# Designing a nanobody against a Chlamydiia plasmid stabilization system family protein

Target sequence: MIYAIEITDKVAKKLLKFPKKDKERIVRTIDSLSESPRPQGVRKLRGIDKLTLLRIRVGKYRIVYTIQDDLLLVLIIDVDHRKDIYSEY

Starting nanobody, numbered sequentially along the chain: QVQLVETGGGLVQAGGSLRLSCATSGFTFSDNSMGWYRQAPGKERELVASISDGGRTNYADSVKGRFTISRDNAKNTISLEMNSLKPDDTAVYYCNIIFGRSVIPTNWGQGTQVTVSS

Structure prediction before any mutation:
């Protein structure tokens, strides 16, 4: 199964401000979710409404996303280099 | 704010040529891979050409040998030279940042219409 991956303008702006090498590592990990949306080491976070939020790590960064299996879609919710990313949700 | 402005489209006879240009702003252009996409009526947007921050290019099989993507880091632009155009190349052409092979950004320019008549 190949999932499409969507990023919002907010996430895109954050990615574009990270150091180039960090952005490249994060993007490579995000892109891998298309073939493996639930990789080993993924953590399930407390959801909001009907959404199940998932978290993965890339170095000092955290990626928060959700999966819509019916649409074969991964939506990237947030990316940040601090553990505080979860506290906003 | 990321801005993407496509120009250079038009009406051309089959076998003809066009050169598209994409002006960008709002991000560090030289650090990012860029691509040209197209969307024909009733079809999904598809990537037709890409160019990495280091200049490595890739093409969809349908345009290989006919299309050439290039970048100008001094002007923050990418271009698409399209030769030997076919009616099947008729679409709106868009540029964007490539964040990964399966990643779809949500911010798009207005695009530029390319129409190839037989």

All structures and outcomes below are computational predictions, best read as a model's informed guesses rather than measured results.

## D53H, F99I and T106Y

These swaps make the modelled interaction much weaker, leaving no reliable placement on the target. In the starting design, the binder's Phe99, in CDR3, rests against target Ile7, Ala12, Leu15, Leu16 and Val27, while its Asp53, in CDR2, forms a salt bridge with target Lys20. Thr106 only grazes the surface. Losing the ring or the charge could be responsible.

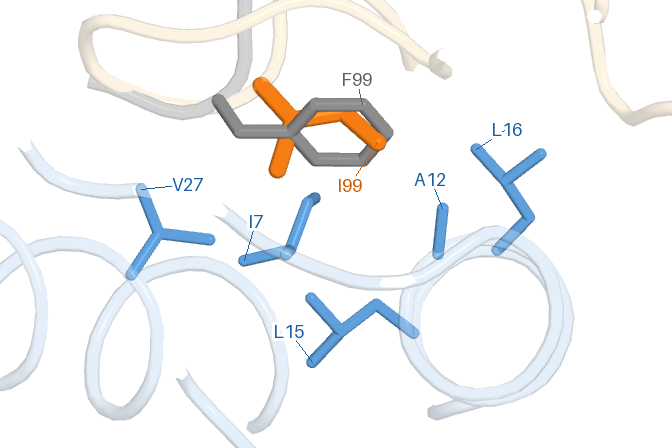
F99I beside target Ile7, Leu15 and Leu16, with the old side chain gray, the new one orange and target residues blue. Only one of the repeated predictions is pictured each time, with dashes for its possible hydrogen bonds; the text goes by what most predictions agree on, which may be fewer bonds.

## N32A, D53M and V103Y

The modelled interaction weakens sharply, and the binder's position becomes uncertain. Alanine cannot make Asn32's hydrogen bond from CDR1 to target Lys23, and methionine cannot form a salt bridge. Tyrosine may also overfill Val103's place against target Ile5 and Ile7.

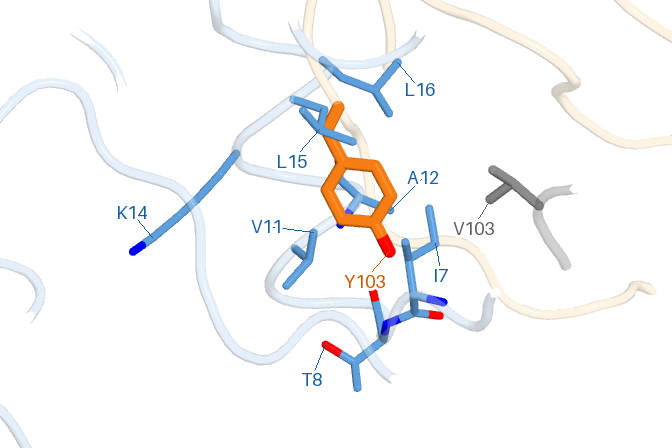
V103Y overlaid on the earlier pose, near target Ile7, Ala12 and Leu15.

## N32Y, G100F and I104L

This variant's modelled interaction is far weaker, with no dependable pose to inspect. The binder's Ile104 pairs with target Ile5 and Ile7 through backbone hydrogen bonds, and leucine may suit that strand geometry less well. Large rings also replace Asn32 and Gly100, which lies near target Val27 and Asp31.

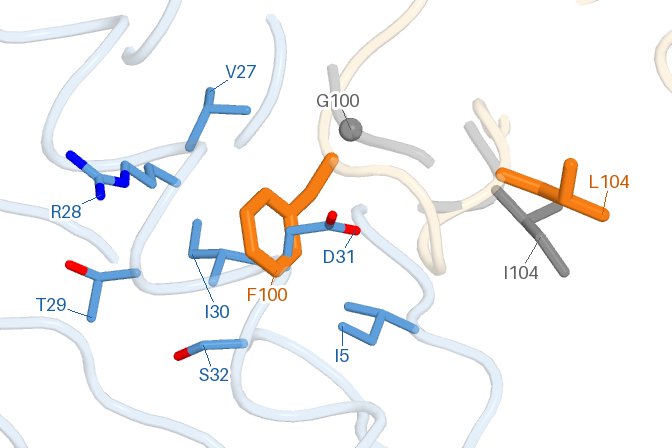
G100F and I104L overlaid on the earlier pose, with target Ile5, Val27 and Asp31.

## R56Y and V103I

The modelled interaction gets stronger, and this variant becomes the current lead. Ile103 keeps valine's contacts with target Ile5 and Ile7 and also reaches Ile30 and Asp31, although the binder's Phe99 loses touch with target Val27. Position 56 makes no lasting contact either way, so fuller packing at 103 is the likelier cause.

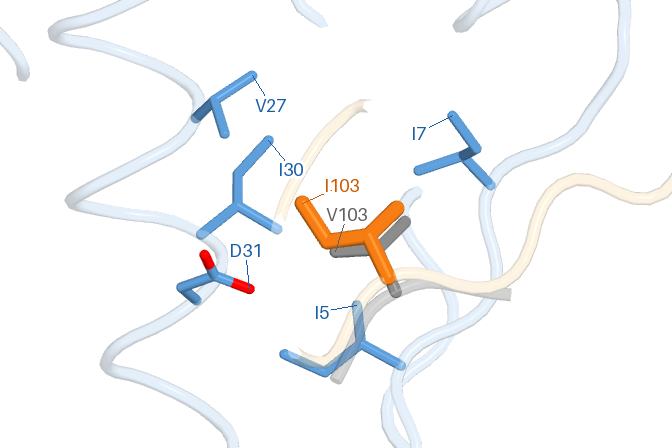
V103I among target Ile5, Ile7, Ile30 and Asp31.

## D53W, F99E and G100T

Here the modelled interaction becomes much weaker and the pose is unresolved. Glutamate puts a charge where Phe99 meets a nonpolar patch, which is usually costly, but the lost Asp53 salt bridge or the added bulk at 100 may contribute.

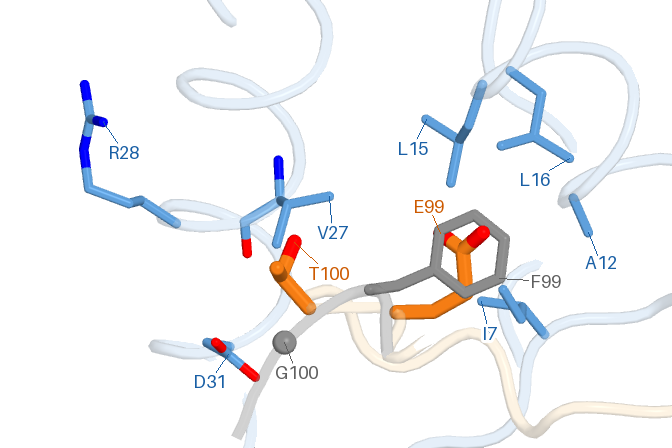
F99E and G100T overlaid on the earlier pose, near target Leu16, Val27 and Asp31.

## D31W, F99I and I103D

The result is a far weaker modelled interaction without a trustworthy pose. The binder's Asp31 lies against target Lys20, whose charge tryptophan cannot complement. Shrinking Phe99 and charging position 103 probably compromise the hydrophobic packing around target Ile7 too.

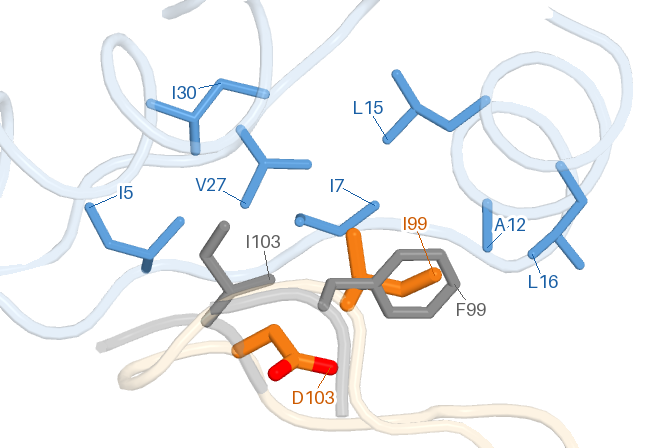
F99I and I103D with target Ile5, Ile7, Leu16 and Ile30.

## F27L, I103W and N107D

The modelled interaction falls steeply, and no clear arrangement emerges. Tryptophan may be too bulky for the space Ile103 fills. The variant also loses Phe27's ring against target Leu16 and introduces a negative charge where Asn107 brushes target Asp9.

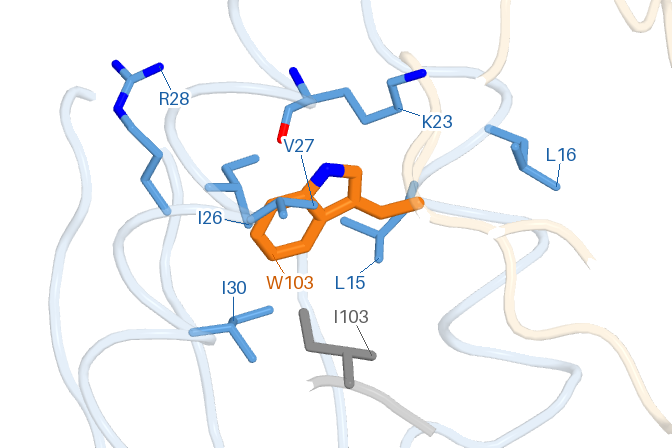
I103W overlaid on the earlier pose, near target Leu15, Val27 and Ile30.

## F99N and S102T

This pair greatly weakens the modelled interaction and leaves the pose in doubt. Small, polar asparagine seems a poor match for the patch Phe99 covers. Threonine keeps a hydroxyl, but its branch might disturb Ser102's hydrogen bonds to target Ile5, Asp31 and Ser34.

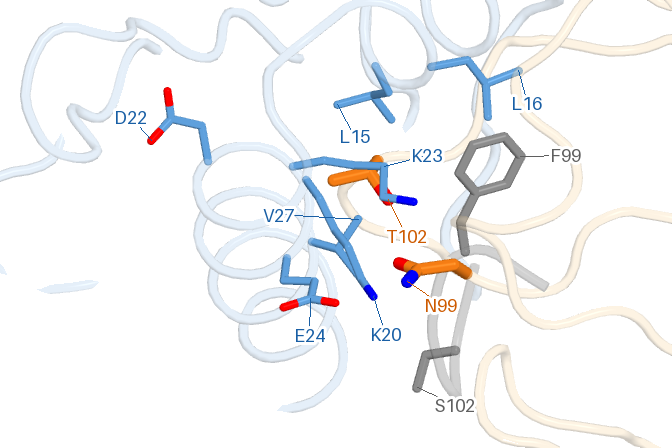
F99N and S102T overlaid on the earlier pose, with target Leu15, Leu16 and Val27.

## D53R, S102R and I103W

The modelled interaction is much weaker, with no convincing placement. Arg53 reverses the charge facing target Lys20 and Trp103 may crowd its site, so the effect of Arg102 cannot be separated out.

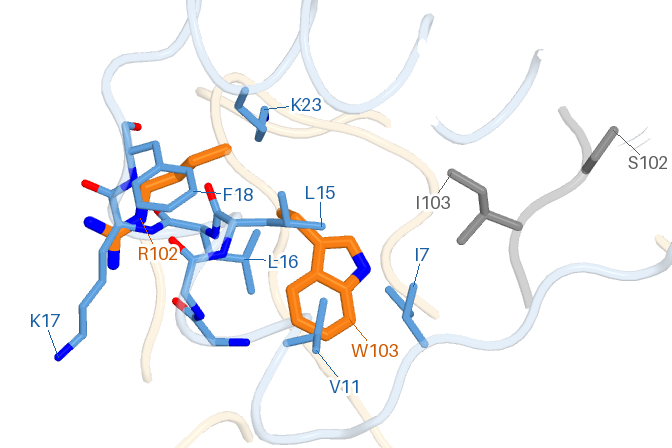
I103W and S102R overlaid on the earlier pose, with target Ile7, Leu15 and Leu16.

## G100F, R101T and S102R

The modelled interaction gets weaker. Phe100 meets target Arg28 and Asp31, and Arg102 forms salt bridges with target Asp31 and Glu35. However, the backbone hydrogen bonds from 101 and 102 to target Asp31 disappear, as does that from 102 to target Ile5. The new contacts apparently fail to compensate.

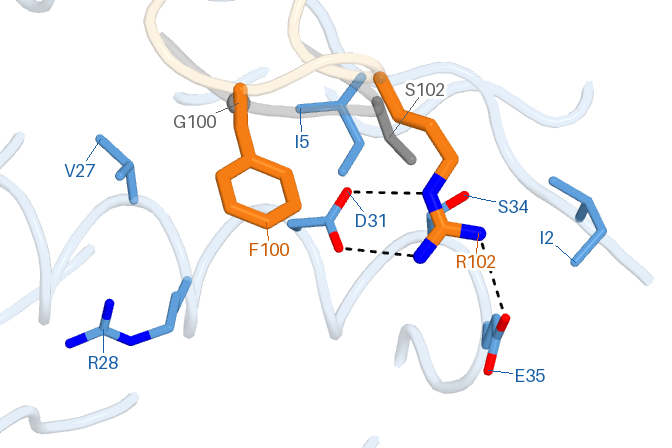
S102R and G100F with target Arg28, Asp31 and Glu35.

## F27A and S102I

A much weaker modelled interaction follows, and the pose is unreliable. Alanine removes the ring that meets target Leu16, while isoleucine trades Ser102's hydroxyl for a branched side chain. Either could matter.

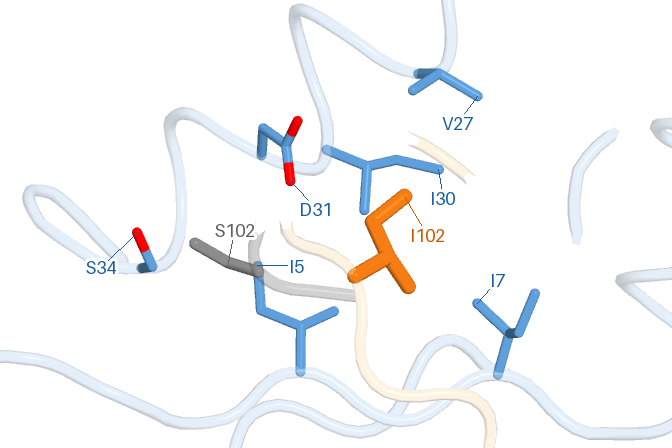
S102I overlaid on the earlier pose, near target Ile5, Asp31 and Ser34.

## M34L, G54D and P105L

Together these strengthen the modelled interaction, giving a new current lead. Leu105 settles against target Ile7, which proline only skimmed, and may explain the gain, since 34 and 54 make no persistent contact.

Elsewhere, binder Val2, Phe99 and Ile104 gain contact with target Leu16, Val27 and Glu6, respectively. Ser102 loses its hydrogen bonds to target Ile5 and Ser34, and Ile103 slips off target Ile5.

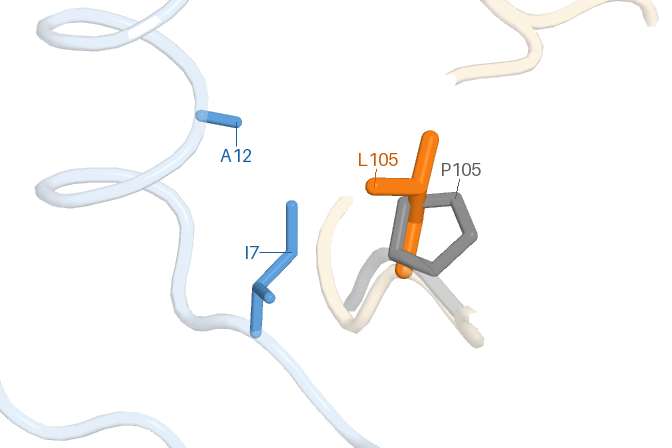
P105L beside target Ile7 and Ala12.

## N32R and F99Y

The modelled interaction weakens greatly, and the binder has no well-defined position. Tyrosine keeps the ring at 99 but may bury a hydroxyl among nonpolar residues. Arg32 could also be repelled by target Lys23, Asn32's hydrogen-bond partner.

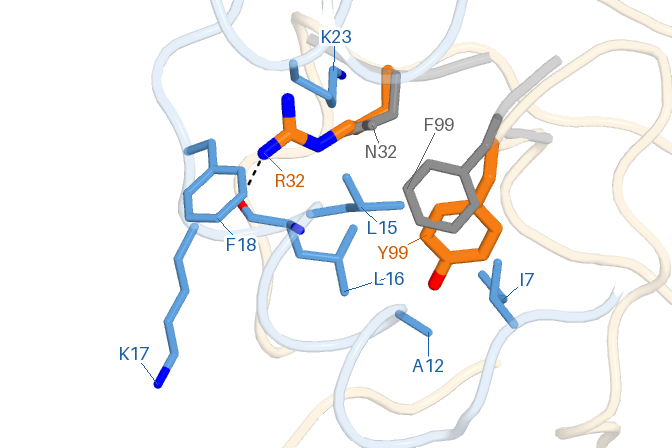
F99Y and N32R with target Leu15, Leu16 and Lys23.

## D31Y and D53W

These swaps leave the modelled interaction far weaker. Tyr31 retains the contact with target Lys20 and the backbone hydrogen bond to target Lys23, but Trp53 only grazes Lys20. Keeping a negative charge near these lysines seems to matter more than relieving Asp53's repulsion from target Glu24.

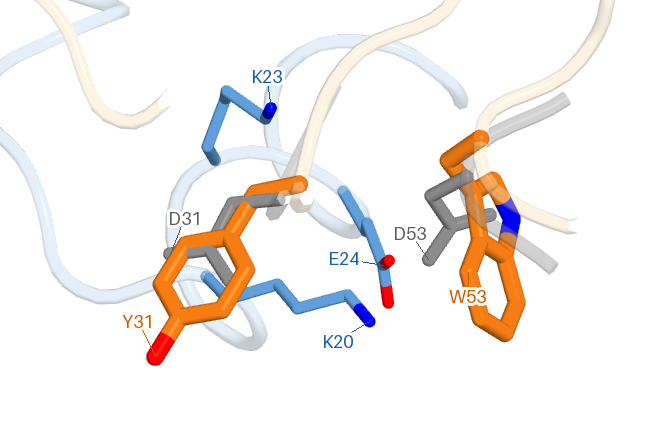
D31Y and D53W near target Lys20, Lys23 and Glu24.

## I97Y, R101L and I104T

The modelled interaction is markedly weaker, which the contacts do not readily explain. Tyr97 adds target Ala12 to its Leu16 contact, Thr104 preserves the strand pairing, and Ser102 regains its backbone bond to target Ile5. The visible loss is position 101's backbone hydrogen bond to target Asp31.

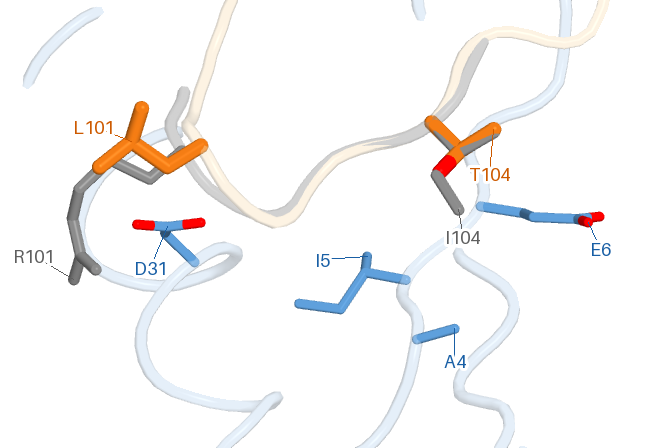
I104T and R101L with target Ile5, Glu6 and Asp31.

## I97T and S102R

This variant has a weaker modelled interaction, although Arg102 gains a hydrogen bond to target Ser34 and a salt bridge with target Glu35. Thr97 still touches target Leu16, so the cause is unclear; its smaller, more polar side chain may cover that leucine less well.

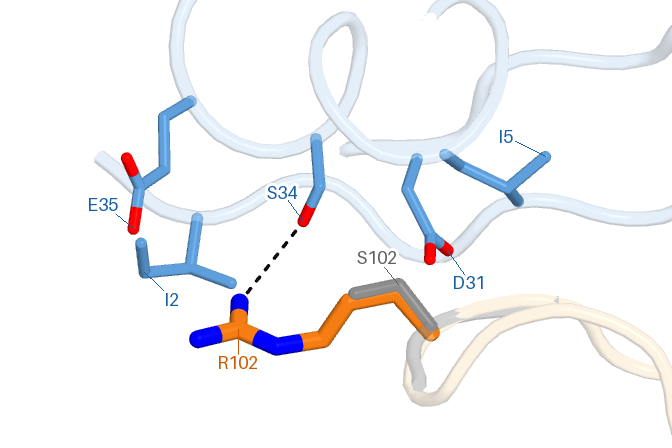
S102R with target Asp31, Ser34 and Glu35.

## F27Y and F99L

The modelled interaction becomes far weaker. Tyr27 still rests on target Leu16, but Leu99 only skims the patch that phenylalanine covered, suggesting that hydrophobicity alone is insufficient there. Binder Val2 also loses target Leu16, and Asn107 loses its hydrogen bond to target Asp9.

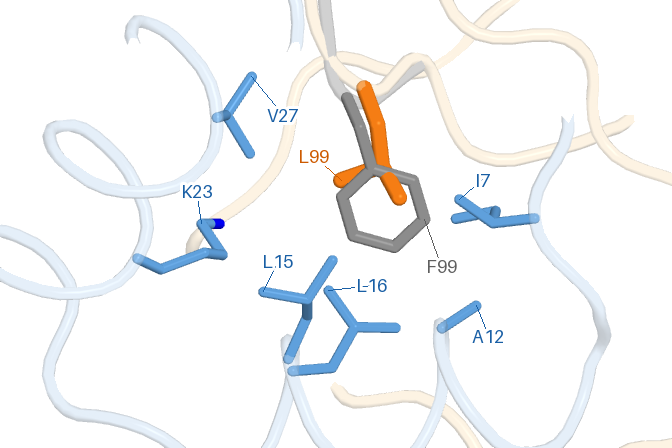
F99L facing target Ile7, Ala12, Leu15, Leu16 and Val27.

## D31E, F99V and N107S

These swaps weaken the modelled interaction severely. Of Phe99's target partners, valine keeps only Ile7, plausibly because it is too short. Glu31 also loses contact with target Lys20, and Ser107 does not keep the hydrogen bond to target Asp9.

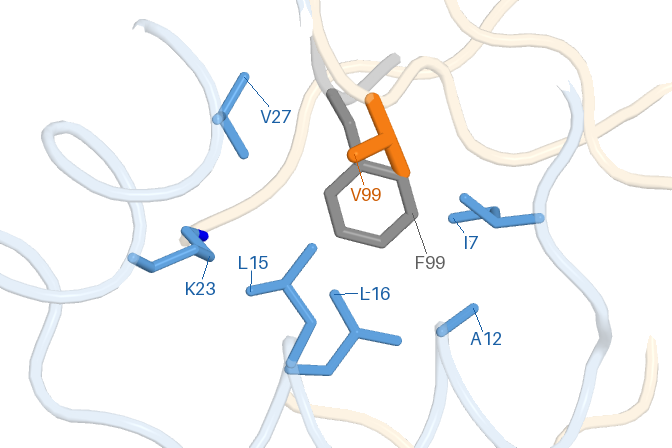
F99V facing target Ile7, Leu15 and Leu16.

## R101P, S102F and L105Y

The modelled interaction gets stronger, making this the current lead. Pro101 exchanges a backbone hydrogen bond to target Asp31 for close packing against it. Phe102 lies against target Ile2 and Ser34, keeps its backbone bond to target Asp31 and restores the one to target Ile5. Tyr105 extends from target Ile7 across Thr8, Asp9 and Ala12, hydrogen bonding to Asp9.

Ile103 also regains target Ile5 and Asp31, while Val2 and Ile104 lose their packing against target Leu16 and Glu6. Broader coverage by the new rings may explain the gain, though no swap is tested alone.

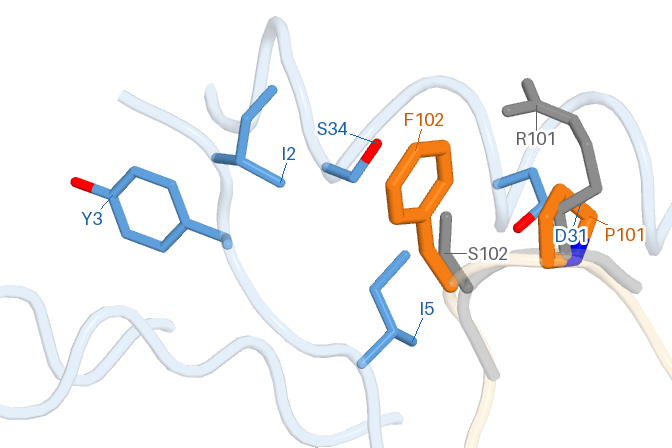
S102F and R101P with target Ile2, Ile5, Asp31 and Ser34.

## The final design

This last variant is the best overall, with a confidently predicted interface and a far stronger modelled interaction than the start. It carries M34L, G54D, R56Y, R101P, S102F, V103I and P105Y.

Final sequence: QVQLVETGGGLVQAGGSLRLSCATSGFTFSDNSLGWYRQAPGKERELVASISDDGYTNYADSVKGRFTISRDNAKNTISLEMNSLKPDDTAVYYCNIIFGPFIIYTNWGQGTQVTVSS

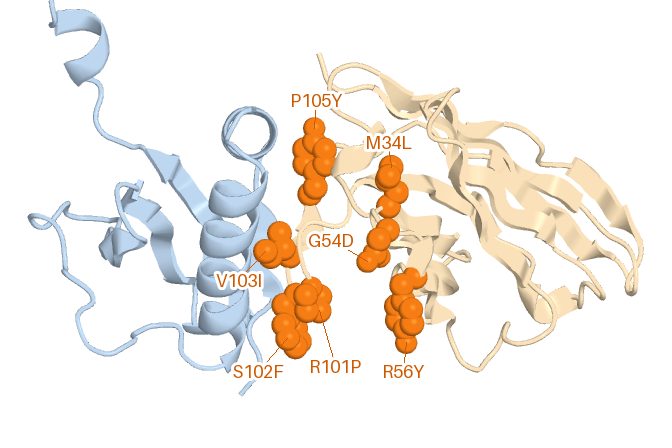
The final complex, with the target pale blue, the binder pale orange and side chains that differ from the start as orange spheres.

## What the predictions favor

This target favors a CDR3 that pairs with its strand at Ile5 and Ile7, through the backbones of binder residues 102, 104 and 106, while covering the adjacent hydrophobic surface. Phenylalanine suits position 99, and isoleucine suits 103. The best design adds Pro101 and Phe102 near target Asp31 and Ser34, and Tyr105 toward target Asp9.

Around this core, the predictions favor keeping binder Phe27 and Ile97 against target Leu16, and the binder's acidic or polar Asp31, Asn32 and Asp53 facing target Lys20 and Lys23.

They argue against replacing Phe99 or Asp53, placing a large ring or a charge at 103, or relying on salt bridges from Arg102. Because the swaps come in combinations, these preferences remain inferences.